# Reading a nanobody interface, mutation by mutation

The target is an HPr-rel-A system PqqD family protein from Gammaproteobacteria, possibly just one domain of it. Its binding site spans helices and loops, including a stretch near the N-terminus and another midway along the chain.

Target sequence: MDDSERLPRRAVLARLAISESGFVFDPTTGHSFIVNETGLVVLRRLQAGSPMRDLIVTLQDDYDAAPAELERDVLEFVGSLRKLVDAQ

Starting nanobody: QVKLEESGGGLVQAGGSLRLSCAASGSTFSKYSMGWFRQAPGKEREFVADIDPTGDDTYYADSVKGRFTIYRDNYKNTVYLQMNSLKPEDTAVYYCNALNEDTWDNYWGQGTQVTVSS

This is the structural model for those sequences.
């Protein structure tokens, strides 16, 4: 499995400051980024400790997509998130 | 599958100490990062502390740094949360969590109540 697909540590997720508009600030790296409405839902569920299965079920309530497509989108989002929070 | 059982909660006066334990069964404990979360009435569950599978890396929420210590004993399949200098705002149900970061396998305990009185 690609390291970019690993779930970030709980501490990393918990430190993020998230606005209702999708503005996200990481006080450790000093970076900020914008997430869309779907990304905001995903990020908040990850902060709450939701497993992948529960997250997919939540997304299916709002999106007309197959579970496999939603899983791929979530993994892509997580990979992007890891790049932004790792600050390498 | 992993089953988690928290213990050690109770009523304590402000300034006091408690140690929470979370015993794991049913799978290879050493593969999981372990964490503690808490939830006060009417509030969202919040992160408290996290420890990696080896026990070498720990992380704490800012509100508990310097007062709480997470540690694990992989021989006993148990993670602990030592809570010192307790404050009334630490009152909550405390939950243990086991996570495999690669597979997203994720397990929660039932919680243990901690009540800090003034």
């Amino acid at each position: 499995m690609d390291d970019s697909e690993r779930l970030p540590r709980r501490a990393v997720l918990a430190r993020l400051a998230i606005s209702e508009s999708g503005f996200v600030f990481d006080p450790t790296t000093g970076h900020s980024f914008i997430v869309n409405e779907t990304g905001l839902v995903v990020l908040r569920r990850l902060q709450a400790g939701s497993p992948m299965r529960d997250l997919i079920v939540t997304l299916q309530d709002d999106y007309d997509a197959a579970p496999a497509e939603l899983e791929r989108d979530v993994l892509e989002f997580v990979g992007s998130l890891r790049k932004l929070v790792d600050a390498q | 599958q992993v089953k988690l059982e928290e213990s050690g909660g109770g009523l304590v006066q402000a300034g006091g100490s408690l140690r929470l334990s979370c015993a794991a069964s049913g799978s290879t404990f050493s593969k999981y990062s372990m964490g503690w979360f808490r939830q006060a009435p009417g509030k969202e569950r919040e992160f408290v502390a996290d420890i990696d599978p080896t026990g070498d890396d720990t992380y704490y929420a800012d509100s508990v740094k310097g007062r709480f210590t997470i540690y694990r004993d992989n021989y006993k399949n148990t993670v602990y949360l030592q809570m010192n200098s307790l404050k009334p705002e630490d009152t909550a149900v405390y939950y243990c969590n086991a996570l495999n970061e690669d597979t997203w396998d994720n397990y929660w305990g039932q919680g243990t109540q901690v009540t800090v009185s003034s």

All structures and outcomes here come from prediction, not experiment. Numbering runs sequentially along each chain, without an antibody scheme. Each variant is compared with the reference, the best design so far. Mutations are always in the binder, whose variable loops are called CDRs.

## 1. Met34Ile, Asp102Glu

Q: Met34 in CDR1 grazes target Arg10, while Asp102 in CDR3 forms a salt bridge with target Arg6. What do these conservative swaps do?

A: Predicted binding is about the same, so the reference stays. Glu102 lies against target Met1 and Arg6 without the bridge, suggesting that this charge pair is dispensable.

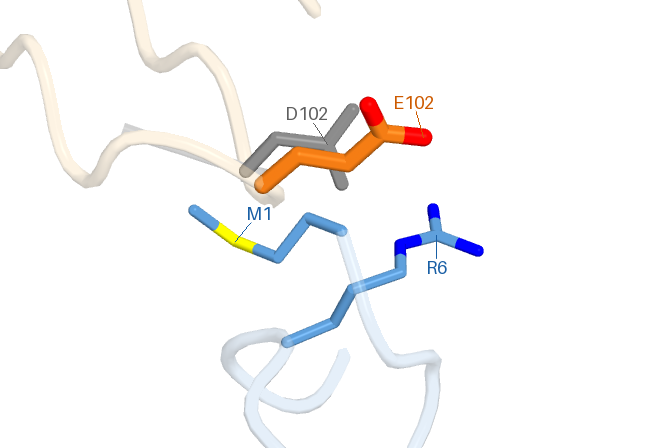
Asp102Glu near target Met1 and Arg6, with the old side chain gray, the new one orange and target residues blue. The close-ups each come from a single predicted structure, whose polar contacts are dashed; a bond that most other predictions lack is treated as absent in the text.

## 2. Ile51Glu, Asn106Phe

Q: Ile51 in CDR2 brushes target Arg9, and Asn106 in CDR3 hydrogen-bonds to the target's Gly49 backbone and touches Pro51. How does the variant fare?

A: It is predicted to bind worse, with no reliable pose. Either the new charge or the bulky ring could be responsible.

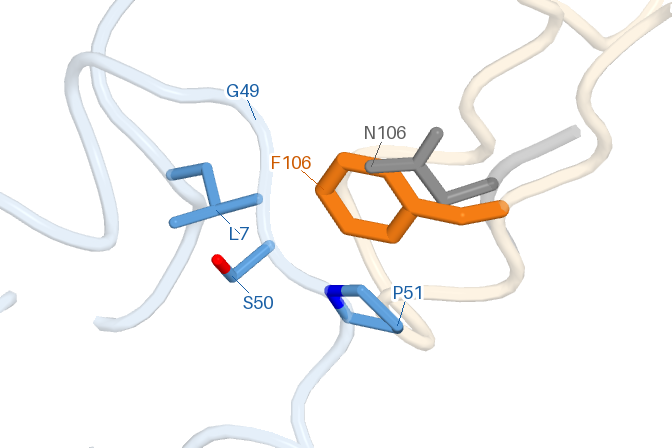
Asn106Phe near target Leu7, Gly49, Ser50 and Pro51.

## 3. Asp50Trp, Asp52Trp, Asn106Ala

Q: In CDR2, Asp50 bridges target Arg9 and Arg10, and Asp52 grazes Arg9. What follows when both become tryptophan and Asn106, beside target Gly49, shrinks?

A: The variant is predicted to bind much worse and cannot be placed confidently. Losing two acids near arginines is a plausible cause, though nothing is isolated.

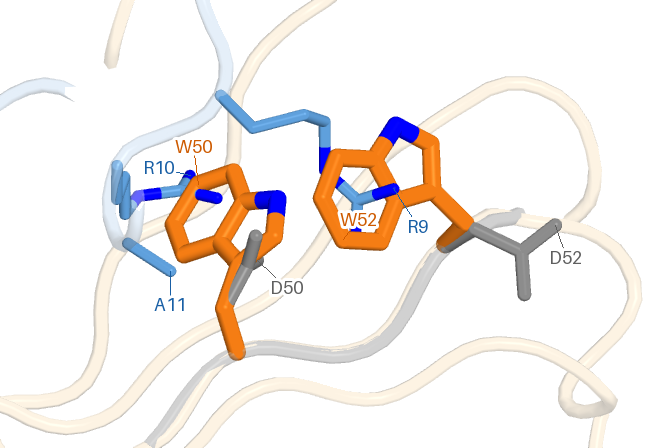
Asp50Trp and Asp52Trp overlaid on the reference pose, near target Arg9, Arg10 and Ala11.

## 4. Asp50Ser, Asp102Glu

Q: Both aspartates pair with target arginines. What happens with serine at 50 and glutamate at 102?

A: Predicted binding is far worse, and the pose is uncertain. Glu102 was tolerated in variant 1, which points toward Ser50.

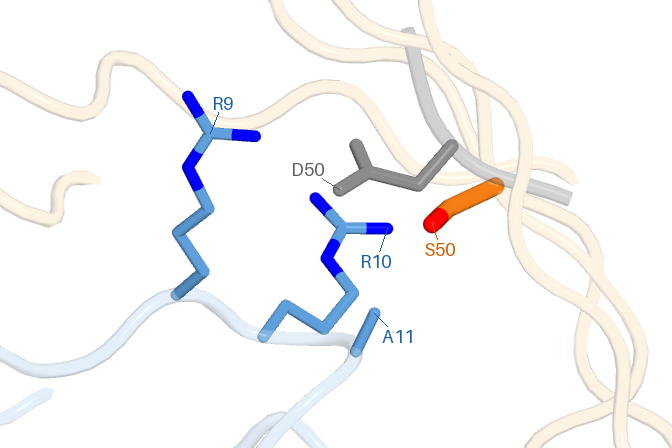
Asp50Ser near target Arg9, Arg10 and Ala11.

## 5. Asp50Leu

Q: Leucine resembles aspartate in shape but is nonpolar. How does it fare in place of the partner of target Arg9 and Arg10?

A: This variant is predicted to bind much worse, without a dependable pose. The lone mutation suggests that the arginines need the negative charge.

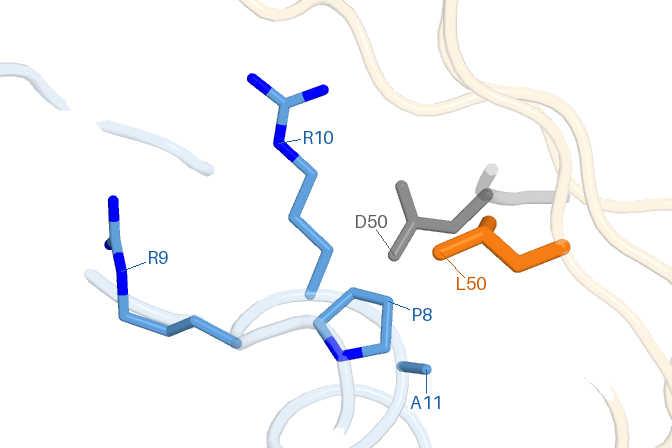
Asp50Leu near target Pro8, Arg9, Arg10 and Ala11.

## 6. Tyr59Phe, Asn97Ser, Ala98Pro

Q: Tyr59 in CDR2 rests on target Ala11. In CDR3, Asn97 hydrogen-bonds to target Arg10, which Ala98 grazes. What results?

A: Predicted binding falls sharply, and no convincing pose emerges. Serine may be too short, or proline may distort the loop's base.

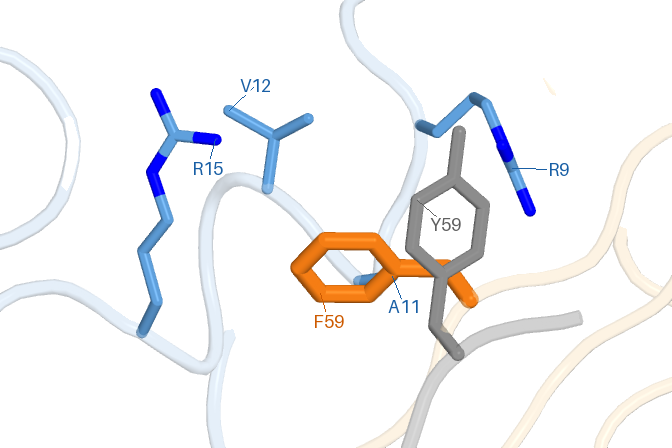
Tyr59Phe near target Arg9, Ala11, Val12 and Arg15.

## 7. Asp50Arg, Ile51Leu

Q: Asp50 pairs with target Arg9 and Arg10, while Ile51 lightly touches Arg9. What does charge reversal plus an isomer swap do?

A: The variant is predicted to bind worse, and its placement is unreliable. Repulsion between arginines is a likely contributor.

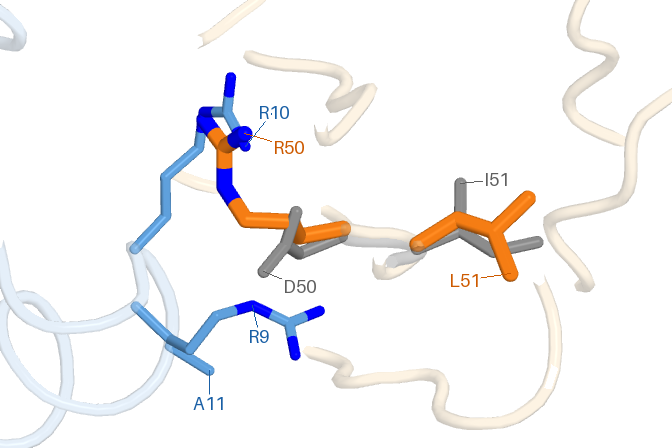
Asp50Arg and Ile51Leu overlaid on the reference pose, near target Arg9, Arg10 and Ala11.

## 8. Asp50Glu, Thr103Gly

Q: The acid facing target Arg9 and Arg10 lengthens, and Thr103 in CDR3, with no steady contact, loses its side chain. What follows?

A: The variant is predicted to bind better and becomes the reference. The pose shifts: Glu50 only grazes the arginines, and binder Ser33 loses its bonds to Arg10. However, binder Gly103 and Trp104 form backbone hydrogen bonds with target Met52 and Arg53, respectively. Glycine's flexibility may allow this, though neither mutation is tested alone.

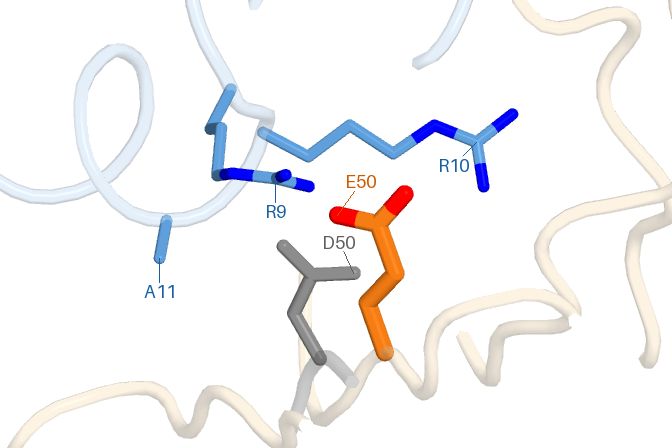
Asp50Glu near target Arg9, Arg10 and Ala11.

## 9. Gly35Asp, Asp102Tyr, Asp105Gln

Q: Gly35 in CDR1 and Asp102 lack steady contacts here, while Asp105 in CDR3 bridges target Arg53. How does this trio fare?

A: It is predicted to bind far worse, with no trustworthy pose. Losing the bridge may matter, as may crowding at position 35.

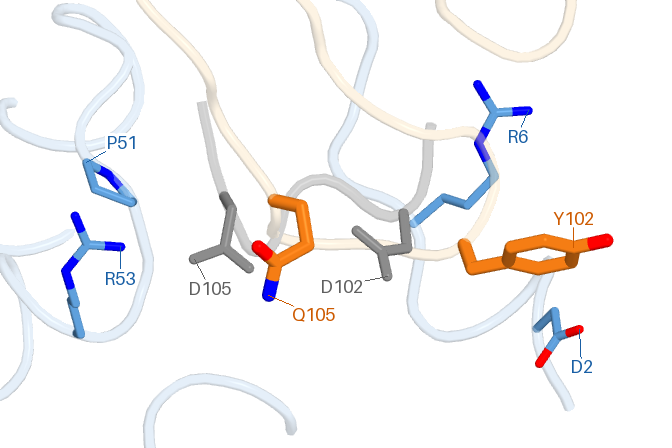
Asp102Tyr and Asp105Gln near target Asp2, Arg6, Pro51 and Arg53.

## 10. Tyr59Lys

Q: Tyr59 now hydrogen-bonds to target Arg9 and lies against it and Ala11. What does lysine do?

A: It is predicted to bind worse. Lys59 keeps only the Ala11 contact, although binder Glu50 gains a bridge to Arg9. A positive charge probably sits poorly near that arginine.

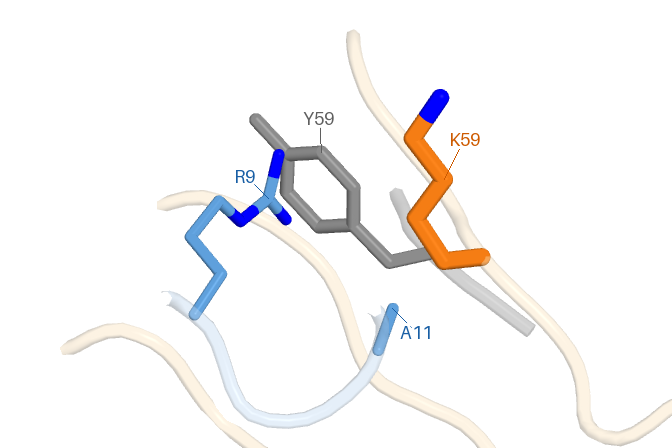
Tyr59Lys near target Arg9 and Ala11.

## 11. Glu101Pro

Q: Glu101 in CDR3 now just skims target Arg6. What is proline's effect?

A: The variant is predicted to bind better and takes over as reference. The Pro101 backbone hydrogen-bonds to Arg6, while binder Trp104 moves toward target Leu7 and Leu46, and the backbone bonds to target Met52 and Arg53 disappear. Proline may help by stiffening the loop.

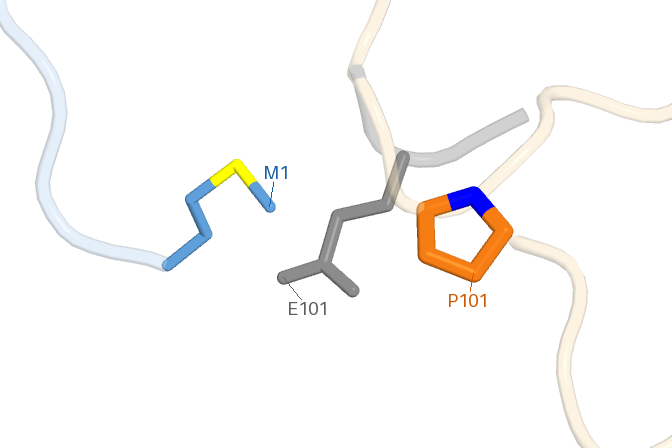
Glu101Pro near target Met1.

## 12. Asn106Ala

Q: Asn106 hydrogen-bonds to the target's Gly49 backbone and touches Pro51. What happens with alanine alone?

A: This variant is predicted to bind better and is carried forward. Ala106 keeps the Pro51 contact, and the backbone bonds to target Met52 and Arg53 return. The smaller side chain may let CDR3 settle. This mutation's presence in variant 3 shows how combinations can mislead.

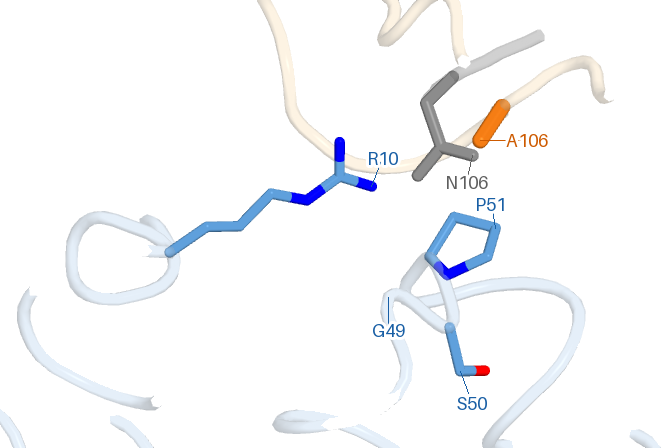
Asn106Ala near target Arg10, Gly49, Ser50 and Pro51.

## 13. Asp105Asn

Q: Asp105 lies against target Arg53 in a salt bridge. How does its neutral counterpart fare?

A: Asparagine is predicted to bind worse. It merely brushes target Pro51, and the neighboring backbone bonds vanish, suggesting that the charge helps anchor the loop.

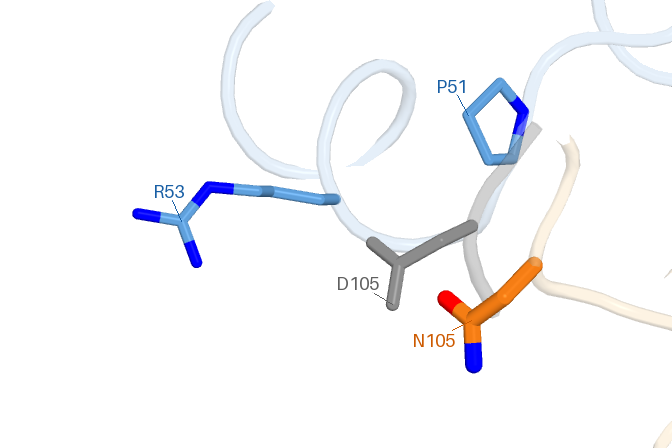
Asp105Asn near target Pro51 and Arg53.

## 14. Asn97Gln, Asp102Pro

Q: Asn97 hydrogen-bonds to target Arg10, and Asp102 grazes target Arg6. What do a longer amide and another proline do?

A: Predicted binding is essentially unchanged, so neither is kept. Gln97 reaches both Arg10 and the target's Gly49 backbone, and Pro102 forms a backbone bond with target Leu7. The added contacts do not explain the flat result.

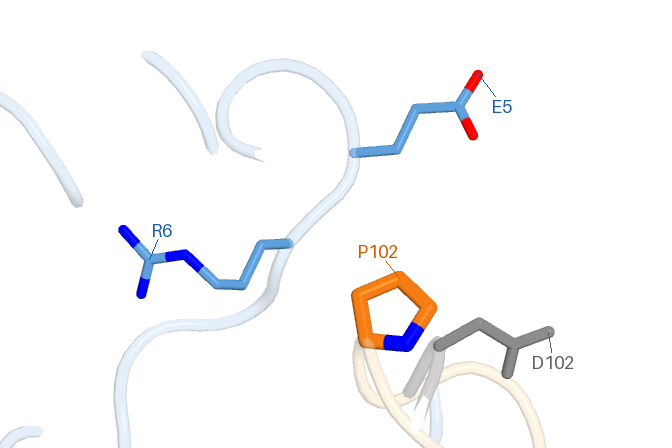
Asp102Pro near target Glu5 and Arg6.

## 15. Glu50Asp, Tyr59Ala, Asn97Gln

Q: Glu50 skims target Arg10, Tyr59 bonds to target Arg9, and Asn97 bonds to Arg10. What comes of changing all three?

A: The variant is predicted to bind better and becomes the reference. Asp50 bridges both arginines, Gln97 adds the bond to target Gly49, and binder Ser33 again bonds to Arg10. Ala59 makes little contact but may leave room for this network. Credit belongs to the combination.

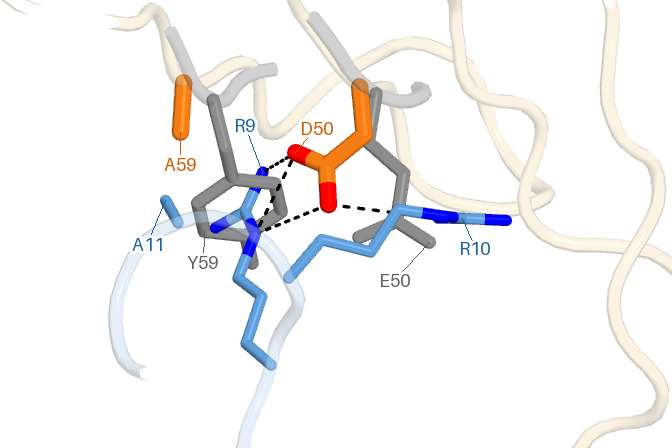
Glu50Asp and Tyr59Ala near target Arg9, Arg10 and Ala11.

## 16. Thr58Trp, Asp102Ile, Gly103Val

Q: Thr58 in CDR2 brushes target Arg9, Asp102 has no steady partner, and Gly103 pairs with the target's Met52 backbone. How do greasier replacements fare?

A: They are predicted to bind worse. Ile102 contacts target Arg6, but the backbone bonds to Met52 and Arg53 are lost. Branched valine may hinder that approach.

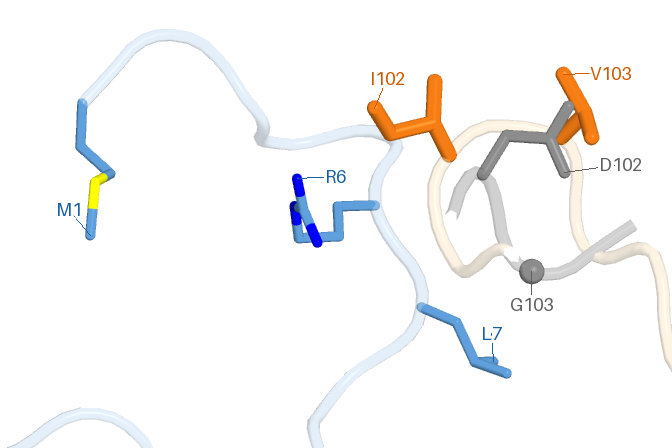
Asp102Ile and Gly103Val near target Met1, Arg6 and Leu7.

## 17. Ser33Trp, Asp57Trp, Trp104Lys

Q: Ser33 in CDR1 bonds to target Arg10, Asp57 in CDR2 bridges target Arg9, and Trp104 covers target Met52, Arg53, Ile56 and Glu71. What results?

A: Predicted binding is much worse, with no credible pose. Both parts of the site are disturbed, so blame cannot be assigned.

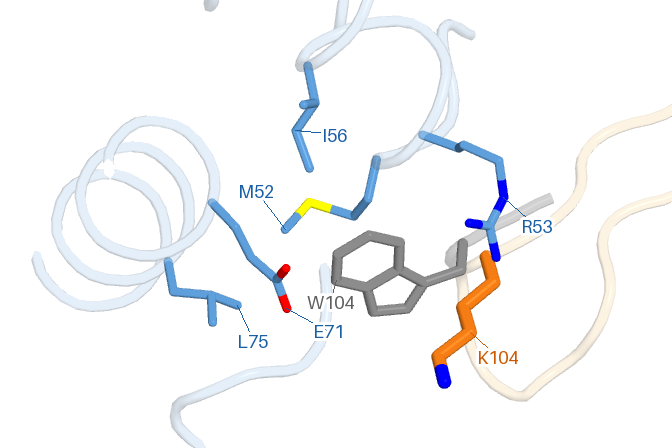
Trp104Lys overlaid on the reference pose, near target Met52, Arg53, Ile56, Glu71 and Leu75.

## 18. Ala59Asn, Trp104Glu

Q: Ala59 grazes target Arg9 and Ala11, while Trp104 lies across the patch around target Met52. What do polar replacements do?

A: The variant is predicted to bind far worse. Asn59 touches Ala11 and Glu104 bridges target Arg53, but the ring's packing goes, as does binder Asp50's bridge to Arg9. A charge pair probably cannot replace that broad surface.

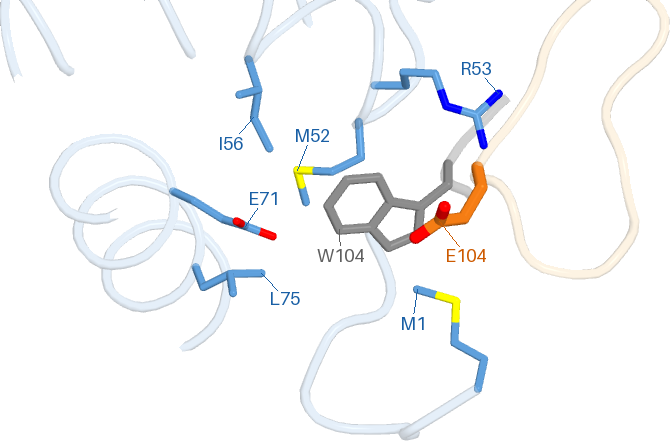
Trp104Glu near target Met1, Met52, Arg53, Ile56, Glu71 and Leu75.

## 19. Ala59Ser, Gly103Val, Asp105Tyr

Q: Ala59 skims target Arg9 and Ala11, Gly103 bonds to target Met52, and Asp105 bridges target Arg53. How does this combination fare?

A: It is predicted to bind much worse and has no dependable pose. This fits earlier losses involving positions 103 and 105, without separating them.

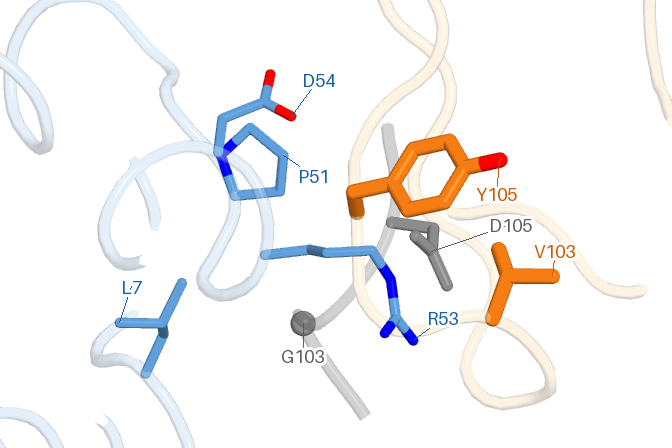
Asp105Tyr and Gly103Val overlaid on the reference pose, near target Leu7, Pro51, Arg53 and Asp54.

## What the target wants

Variant 15 is best overall, predicted to bind far better than the start, with a confidently modelled interface. It carries Tyr59Ala, Asn97Gln, Glu101Pro, Thr103Gly and Asn106Ala.

Final nanobody: QVKLEESGGGLVQAGGSLRLSCAASGSTFSKYSMGWFRQAPGKEREFVADIDPTGDDTAYADSVKGRFTIYRDNYKNTVYLQMNSLKPEDTAVYYCQALNPDGWDAYWGQGTQVTVSS

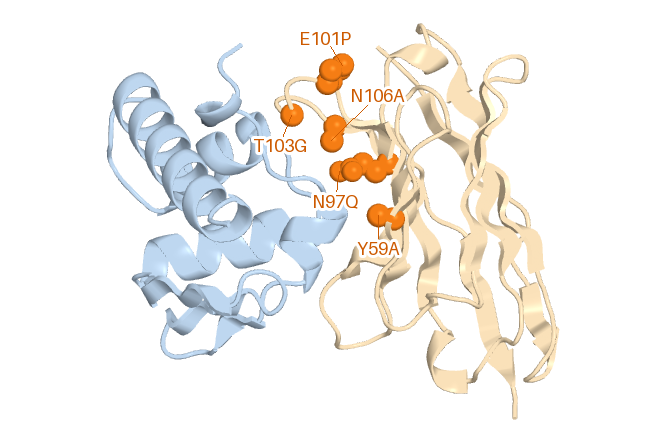
The final complex, with the target pale blue, the binder pale orange and changed side chains as orange spheres.

Around target Arg9 and Arg10, the predictions favor an acid at binder position 50, supported by Asp57 and the hydrogen bonds of Ser33 and Gln97. Binder framework residues Phe37, Phe47 and Trp108 supply aromatic packing.

Along target Pro51 to Arg53, they favor flexible Gly103, a large aromatic at 104, acidic Asp105 and small Ala106, with proline earlier in the loop at 101. They disfavor neutral or positive residues at 50, lysine at 59 and loss of charge at 105. Valine at 103 and charged residues at 104 also look best avoided, although they appear only in combinations.